# Designing a minibinder against a gp53-like domain

The target was a gp53-like domain-containing protein from Enterobacteriaceae.

Target sequence: KVGLRESISESGFFQLGDFQIVWGRGSTGGNGIGDVQFRQAFSGQPFLVAPFDISSGPDGVNAMGWDLTTSTATGARIFSADSRTLGIATTFSYLAIGKGIV

Starting binder sequence: SQMERMMNMLLILRAVIERMREEIRENPDMPEEEREMLLHVLRRIRQVLQNYRRRANAMLAATDSEEDKEELEMMKEMIRMMLEMVDELIEVLS

The predicted pose of the binder on its target:
């Protein structure tokens, strides 16, 4: 019912019925684009990928986005921008949810 | 739209939280390692919900549409309720 124990730290995954939850960290380059590889592949495209900046403040520093159309079973492309909508390098954490491999 | 995508993501998160609640209820003798894994995931979900709350507030500040304002306020209420559920589960598992 619960996922693999080795998955607790900075990156990992957890399986909950038909859902699979994957987390990790990544970075974007100066153009505001970065790719992440999921610690554990999904059976297909994830249902959502939620990137978020460092959780040290209520407002966050940079806008984060992800592109569903380029997401795959094994990874996602993440976008980051400053308040002027310019791409900016940042580090981030993410949570991905989808269907796991049975 | 951005609002439709955010609503869909919130619905998925709610389903996951509700499933976790069922798993906790069904497994009162859950081993400590599994409890710690669930706590870790719940804290990550909490961070995602806090991020969506910030995003909804920013969208509220930026819109002139009364229909959009109503929907965003409903989303904020959903997020608040989901955060309460997450906090309750964290307390039970702690």
């Amino acid at each position: 019912k619960v996922g693999l124990r080795e998955s607790i730290s900075e990156s990992g995954f957890f399986q909950l019925g038909d859902f699979q939850i994957v987390w990790g960290r990544g970075s974007t380059g100066g153009n505001g684009i970065g790719d992440v590889q999921f610690r554990q592949a999904f059976s297909g495209q994830p249902f959502l990928v939620a990137p978020f900046d460092i959780s040290s403040g209520p407002d966050g520093v940079n806008a984060m986005g992800w592109d569903l159309t380029t997401s795959t079973a094994t990874g996602a492309r993440i976008f980051s921008a400053d308040s002027r909508t310019l791409g900016i390098a940042t580090t981030f954490s993410y949570l991905a949810i989808g269907k796991g491999i049975v | 739209s951005q609002m439709e995508r955010m609503m869909n993501m919130l619905l998925i998160l709610r389903a996951v939280i509700e499933r976790m609640r069922e798993e906790i209820r069904e497994n009162p003798d859950m081993p400590e390692e599994e409890r710690e894994m669930l706590l870790h995931v719940l804290r990550r979900i909490r961070q995602v919900l806090q991020n969506y709350r910030r995003r909804a507030n920013a969208m509220l500040a930026a819109t002139d549409s009364e229909e959009d304002k109503e929907e965003l306020e409903m989303m904020k209420e959903m997020i608040r309720m989901m955060l309460e559920m997450v906090d309750e589960l964290i307390e039970v598992l702690s």

Every structure and outcome here reflects a computed view of the interface, and none was measured in a laboratory.

## Helix 2 beside target Phe52

The first candidate carried Q47R and R54K in binder helix 2, where Gln47 lay against target Phe52 and Arg54 had no lasting contact. Predicted binding was essentially unchanged, so the starting design remained the template, the base for further replacements. Arg47 still met target Phe52, and Lys54 hydrogen-bonded to the backbone of target Pro58 without evident benefit.

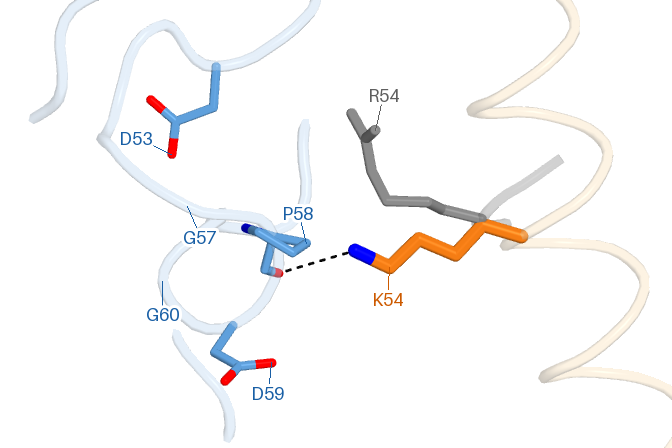
R54K near target Pro58 and Asp59, with the old side chain gray, the new one orange and target residues blue. Each close-up shows one of several predicted models, with close polar atoms joined by dashes; the description keeps to bonds found in a majority of the models.

Next came N51R and R54Y, with binder Asn51 resting on target Phe52 and Arg54 unengaged. The pair was predicted to strengthen binding and became the template. Arg51 kept the ring contact and added a hydrogen bond to the backbone of target Pro51, while Tyr54 found no steady partner. Binder Arg44 also reached target Phe52, although some contacts elsewhere disappeared. Arginine can lie along a ring while donating hydrogen bonds, making Arg51 the likelier contributor, but it was not tested alone.

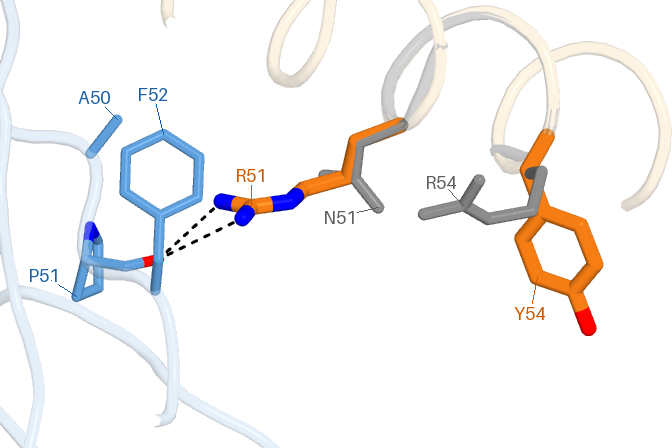
N51R and R54Y with target Ala50, Pro51 and Phe52.

## Both helices around target Phe14

V16L, E23I and M37Y replaced binder residues that touched, respectively, target Phe19, target Leu16, and target Arg5, Phe14 and Trp23. Predicted binding weakened sharply, and no reliable bound arrangement emerged. A rigid tyrosine may have fitted poorly where methionine could bend between rings, though the other replacements could equally have been responsible.

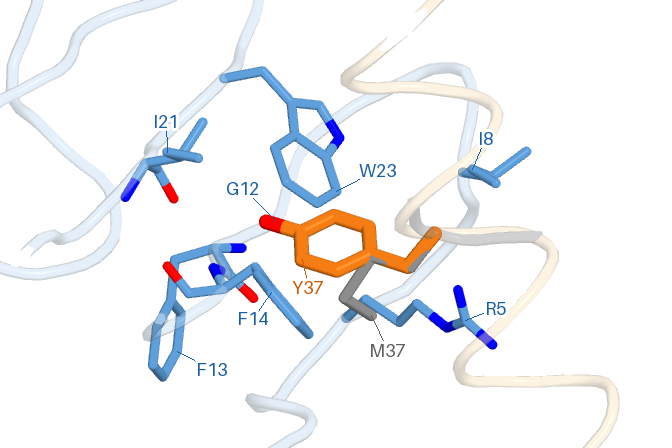
M37Y among target Arg5, Phe14 and Trp23.

Another candidate combined M20I, E23Y and H40M. Binder Met20 and Glu23 both touched target Leu16, and His40 lay on target Trp23. This set was predicted to strengthen binding, and the template took on all three. Ile20 and Met40 kept those partners, while Tyr23 covered target Phe14 as well as Leu16. Less polar side chains plausibly suited this greasy surface, even though binder Val41 lost target Trp23 and Arg44 lost target Leu95.

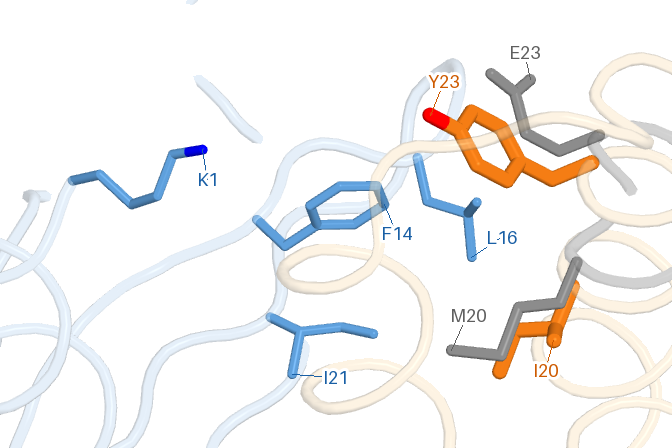
E23Y and M20I beside target Phe14 and Leu16.

E33I and L38F altered binder Glu33, which grazed target Leu4, and Leu38, which sat against target Phe14. The prediction was for much weaker binding, with no dependable placement of the binder. Leucine's space may not have accommodated a ring.

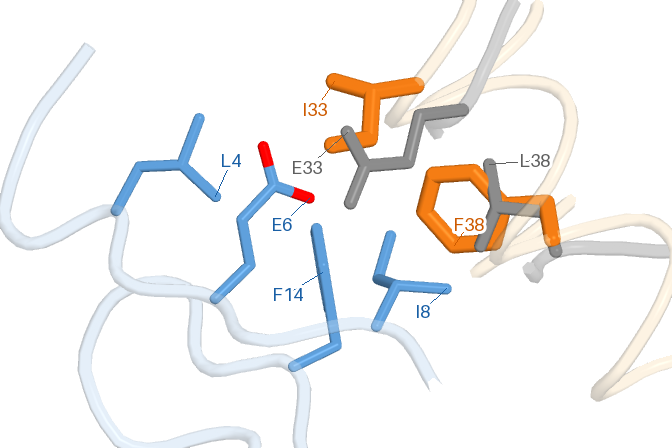
E33I and L38F with target Leu4, Ile8 and Phe14.

The same positions changed in E33Q and L38W, joined by R19K, where the binder's arginine touched target Leu16. Binding was predicted to weaken greatly. Yet Trp38 reached target Phe14, Leu16 and Ile21, Lys19 added target Phe19, and Gln33 brushed target Ile8. Binder Val48 lost target Phe52, so extra bulk at one end may have unsettled the other.

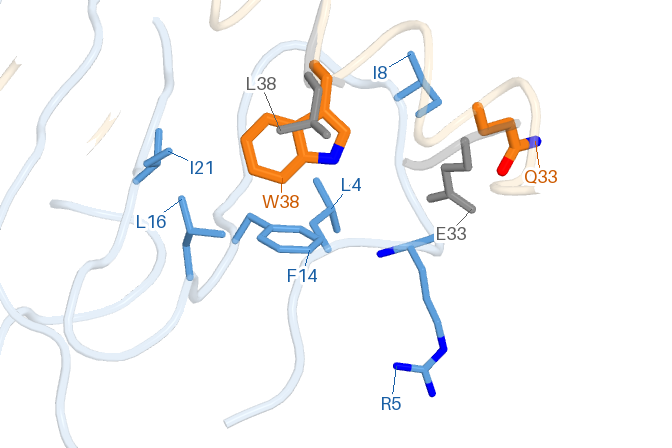
L38W and E33Q near target Ile8, Phe14, Leu16 and Ile21.

V41F, Q47Y and R51Q lay along helix 2. Binder Val41 touched target Ile21, Gln47 and Arg51 met target Phe52, and Arg51 bonded to target Pro51. A large loss of predicted binding followed. Phe41 spread across target Phe14, Ile21, Trp23 and Leu95, and Tyr47 stayed on target Phe52. However, Gln51 held nothing steadily, and binder Arg44 lost a hydrogen bond to target Ser93. The wider packing apparently did not compensate.

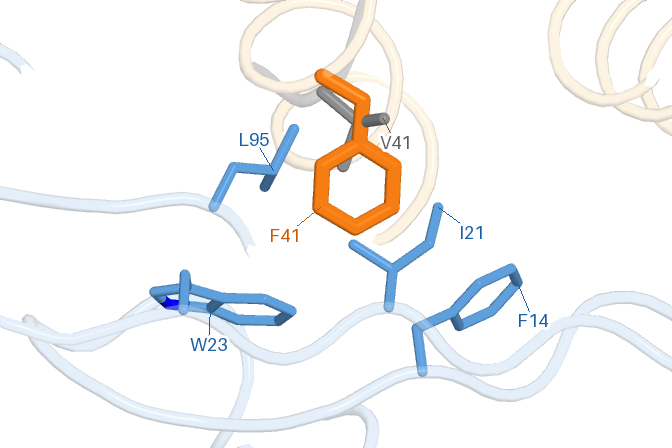
V41F among target Phe14, Ile21, Trp23 and Leu95.

M37Q and L38E put polar groups where binder Met37 touched target Phe14 and Trp23, and Leu38 touched target Phe14. The pair was predicted to weaken binding severely, leaving the bound structure uncertain. Covering aromatic rings with an amide and a carboxylate probably meant shedding water for little return.

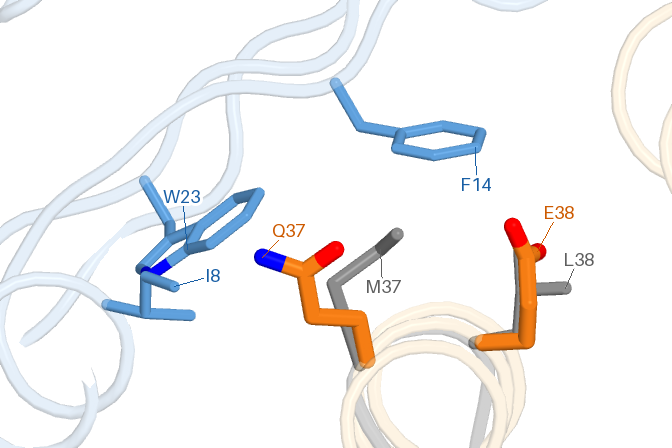
M37Q and L38E facing target Ile8, Phe14 and Trp23.

## Helix 1 and the Phe52 patch

In helix 1, L13A and V16T replaced binder Leu13, on target Leu48, and Val16, on target Phe19 and Ile97. Modelled binding was far weaker, and no convincing complex formed. Alanine shortens the reach, and threonine swaps a methyl for a hydroxyl, so either could have eroded hydrophobic packing.

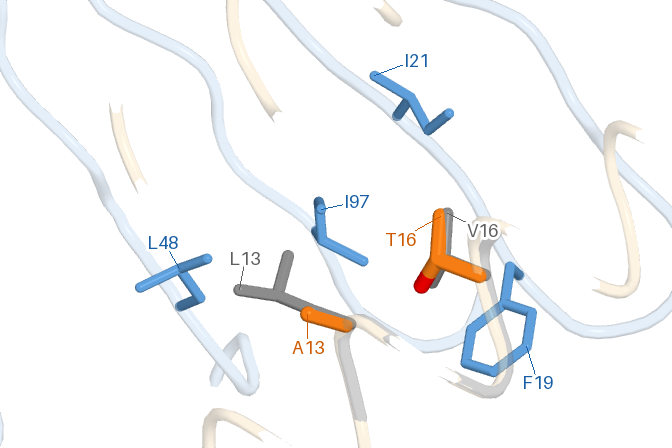
V16T and L13A near target Phe19, Leu48 and Ile97.

R44L, Q47R and R51N changed three binder residues touching target Phe52, with Arg44 also bonded to target Ser93 and Arg51 to target Pro51. This candidate was predicted to bind much more weakly. Leu44 nestled against target Trp23, Phe52 and Leu95, and Arg47 kept target Phe52, but Asn51 had no stable contact. Since Q47R had earlier appeared tolerated, the two lost hydrogen bonds were the likelier cause.

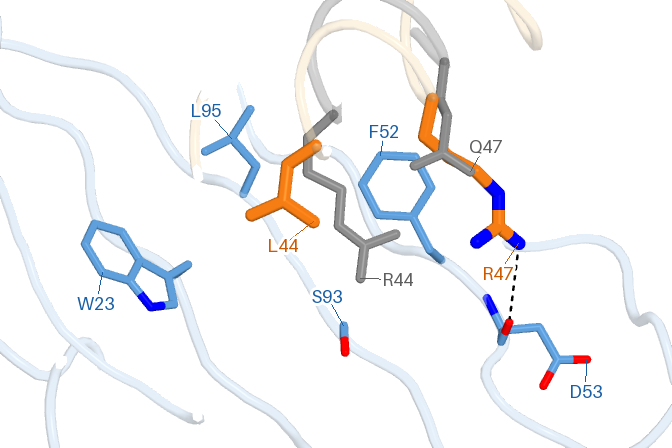
R44L and Q47R with target Trp23, Phe52, Ser93 and Leu95.

Y23F, E33M and E34L were tried together. Binder Tyr23 covered target Phe14 and Leu16, Glu33 skimmed target Leu4, and Glu34 touched target Phe14. Predicted binding fell steeply, without a trustworthy docking position. The earlier contacts did not explain why, though they showed how peripheral position 33 was.

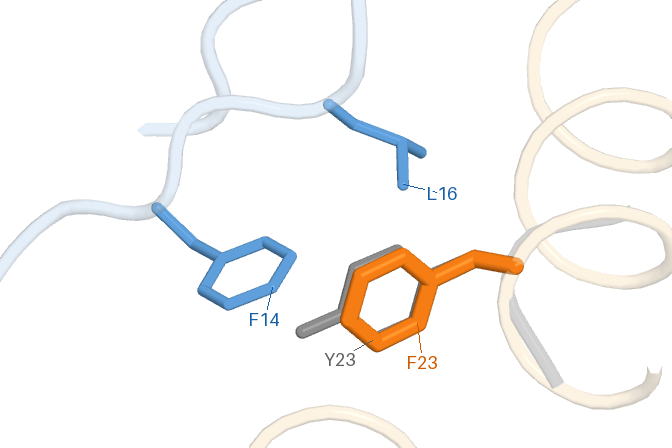
Y23F beside target Phe14 and Leu16.

A15M, R19L and E36R involved binder Ala15 on target Phe19, Arg19 on target Leu16, and the unengaged Glu36. They were predicted to weaken binding markedly, and the binder could not be placed with confidence. Methionine may have been too large for alanine's spot.

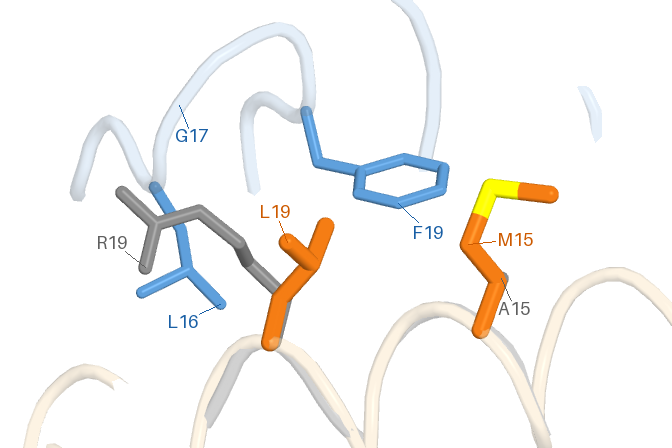
R19L and A15M near target Leu16, Gly17 and Phe19.

L13S, A15I and V16N changed the binder stretch contacting target Leu48, Phe19 and Ile97. Here too the prediction was far weaker binding and no settled complex. Serine and asparagine probably matched these hydrocarbon side chains poorly, and isoleucine may have added crowding.

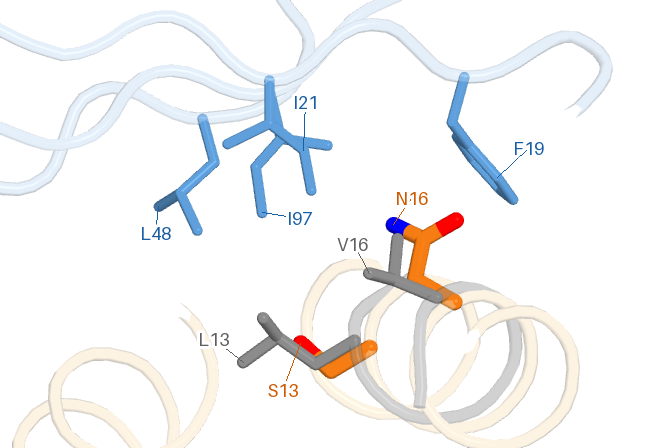
V16N and L13S with target Phe19, Leu48 and Ile97.

L13Q, R44E and R51I removed the binder leucine on target Leu48 and the arginines that lay on target Phe52 and bonded to target Ser93 and Pro51. Computed binding weakened drastically, and the arrangement was unresolved. Neither glutamate nor isoleucine can donate arginine's side-chain hydrogen bonds, which may have compounded the polar replacement in helix 1.

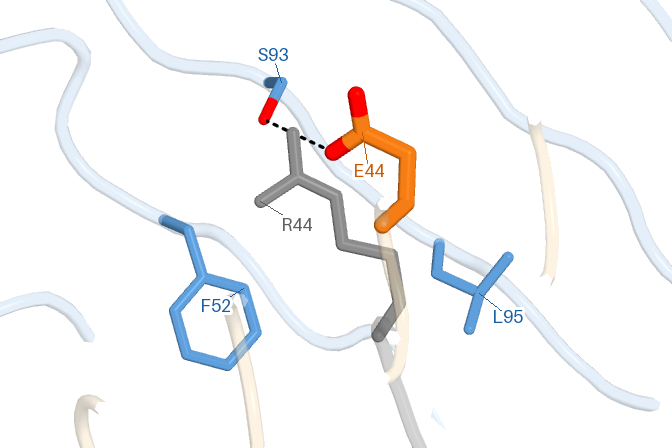
R44E beside target Phe52, Ser93 and Leu95.

## Around target Leu16, Phe19 and Trp23

R19E, Y23T and E34R replaced binder Arg19 on target Leu16, Tyr23 on target Phe14 and Leu16, and Glu34 on target Phe14. The combination was predicted to strengthen binding and was adopted as the template. Glu19 touched target Leu16 and Gly17, whereas Thr23 only brushed target Leu16, and Arg34 grazed target Phe14 and Gln15. Binder Val41 traded target Ile21 for Phe14. These contacts did not explain the gain, but a ring at position 23 was evidently dispensable.

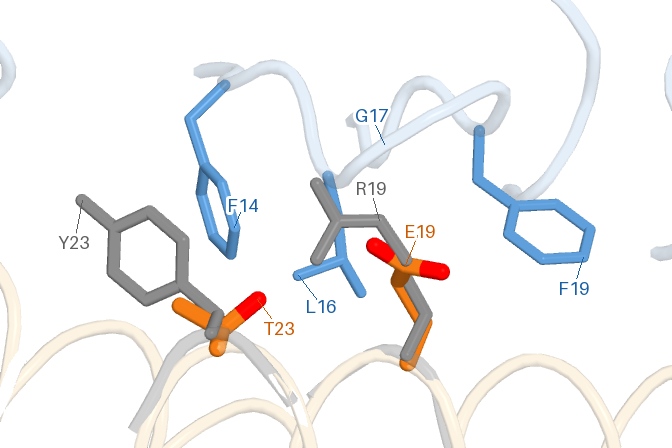
R19E and Y23T with target Phe14, Leu16, Gly17 and Phe19.

M9E, V16P and L38K affected binder Met9 on target Leu48, Val16 on target Phe19 and Ile97, and Leu38 on target Phe14. Much weaker binding was predicted, with no credible bound structure. Charges on hydrophobic patches and a helix-disrupting proline were all plausible causes.

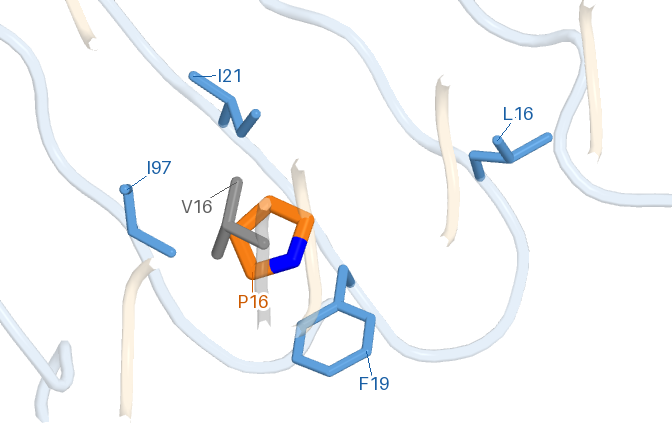
V16P near target Phe19, Ile21 and Ile97.

I12V, M40H and R44L changed binder Ile12 on target Phe47, Met40 on target Trp23, and Arg44, which touched target Phe52 and bonded to target Ser93. The candidate was predicted to weaken binding. Val12 reached target Phe47, Leu48 and Ile97, His40 hydrogen-bonded to target Trp23 and the backbone of target Ile8, and Leu44 met target Trp23, Phe52 and Leu95. However, the bond to target Ser93 was gone, as was binder Arg51's bond to target Pro51, and those losses may have outweighed the additions.

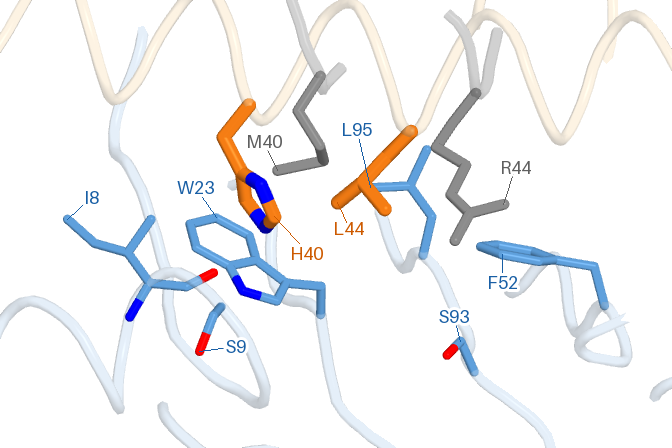
R44L and M40H among target Ile8, Trp23, Phe52 and Ser93.

L13K, V16I and E33R replaced binder Leu13 on target Leu48, Val16 on target Phe19 and Ile97, and Glu33, which grazed target Ser7 and Ile8. Predicted binding dropped heavily, and no clear complex emerged. Lysine probably suited the nonpolar patch poorly, so the conservative isoleucine could not be judged separately.

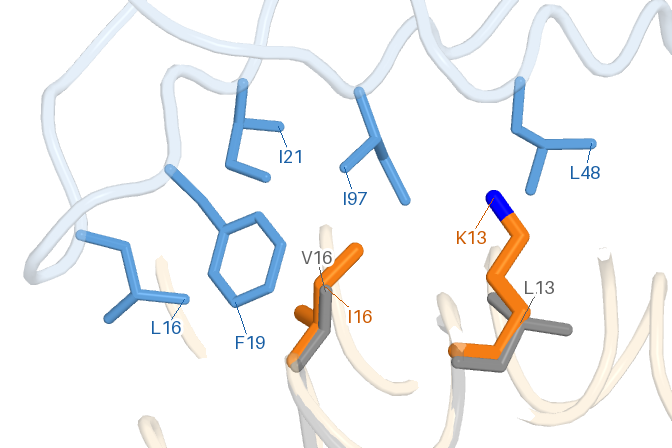
V16I and L13K with target Phe19, Leu48 and Ile97.

## What the target asks of a binder

The best design overall carried R19E, M20I, E23T, E34R, H40M, N51R and R54Y relative to the start. It was predicted to bind far more strongly, with a confidently modelled interface.

Final binder sequence: SQMERMMNMLLILRAVIEEIRETIRENPDMPEERREMLLMVLRRIRQVLQRYRYRANAMLAATDSEEDKEELEMMKEMIRMMLEMVDELIEVLS

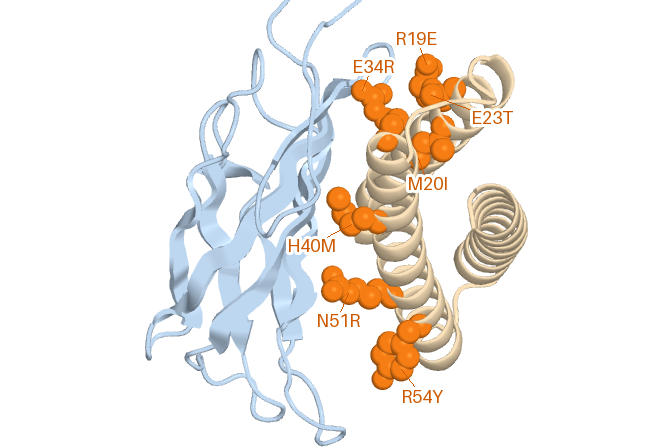
The final complex, with the target pale blue, the binder pale orange and side chains differing from the start as orange spheres.

The predictions favored modest hydrophobic side chains over the target's strands. In binder helix 1, Met9 and Leu13 covered target Leu48, Ile12 met target Phe47, Ala15 and Val16 met target Phe19, and Ile20 met target Leu16. In helix 2, Met37, Leu38, Met40 and Val41 covered target Phe14 and Trp23 between them, and Val48 lay on target Phe52.

Arginine was favored at binder positions 44 and 51, each touching target Phe52 while hydrogen-bonding to target Ser93 or the backbone of target Pro51. At the rim, binder Glu19, Thr23 and Arg34 were favored as a group.

The predictions argued against removing either arginine, placing polar groups at binder positions 13, 16, 37 or 38, and putting rings at 37, 38 or 41. These replacements always came with others, so each warning remained an inference, but additional contacts alone repeatedly failed to strengthen predicted binding.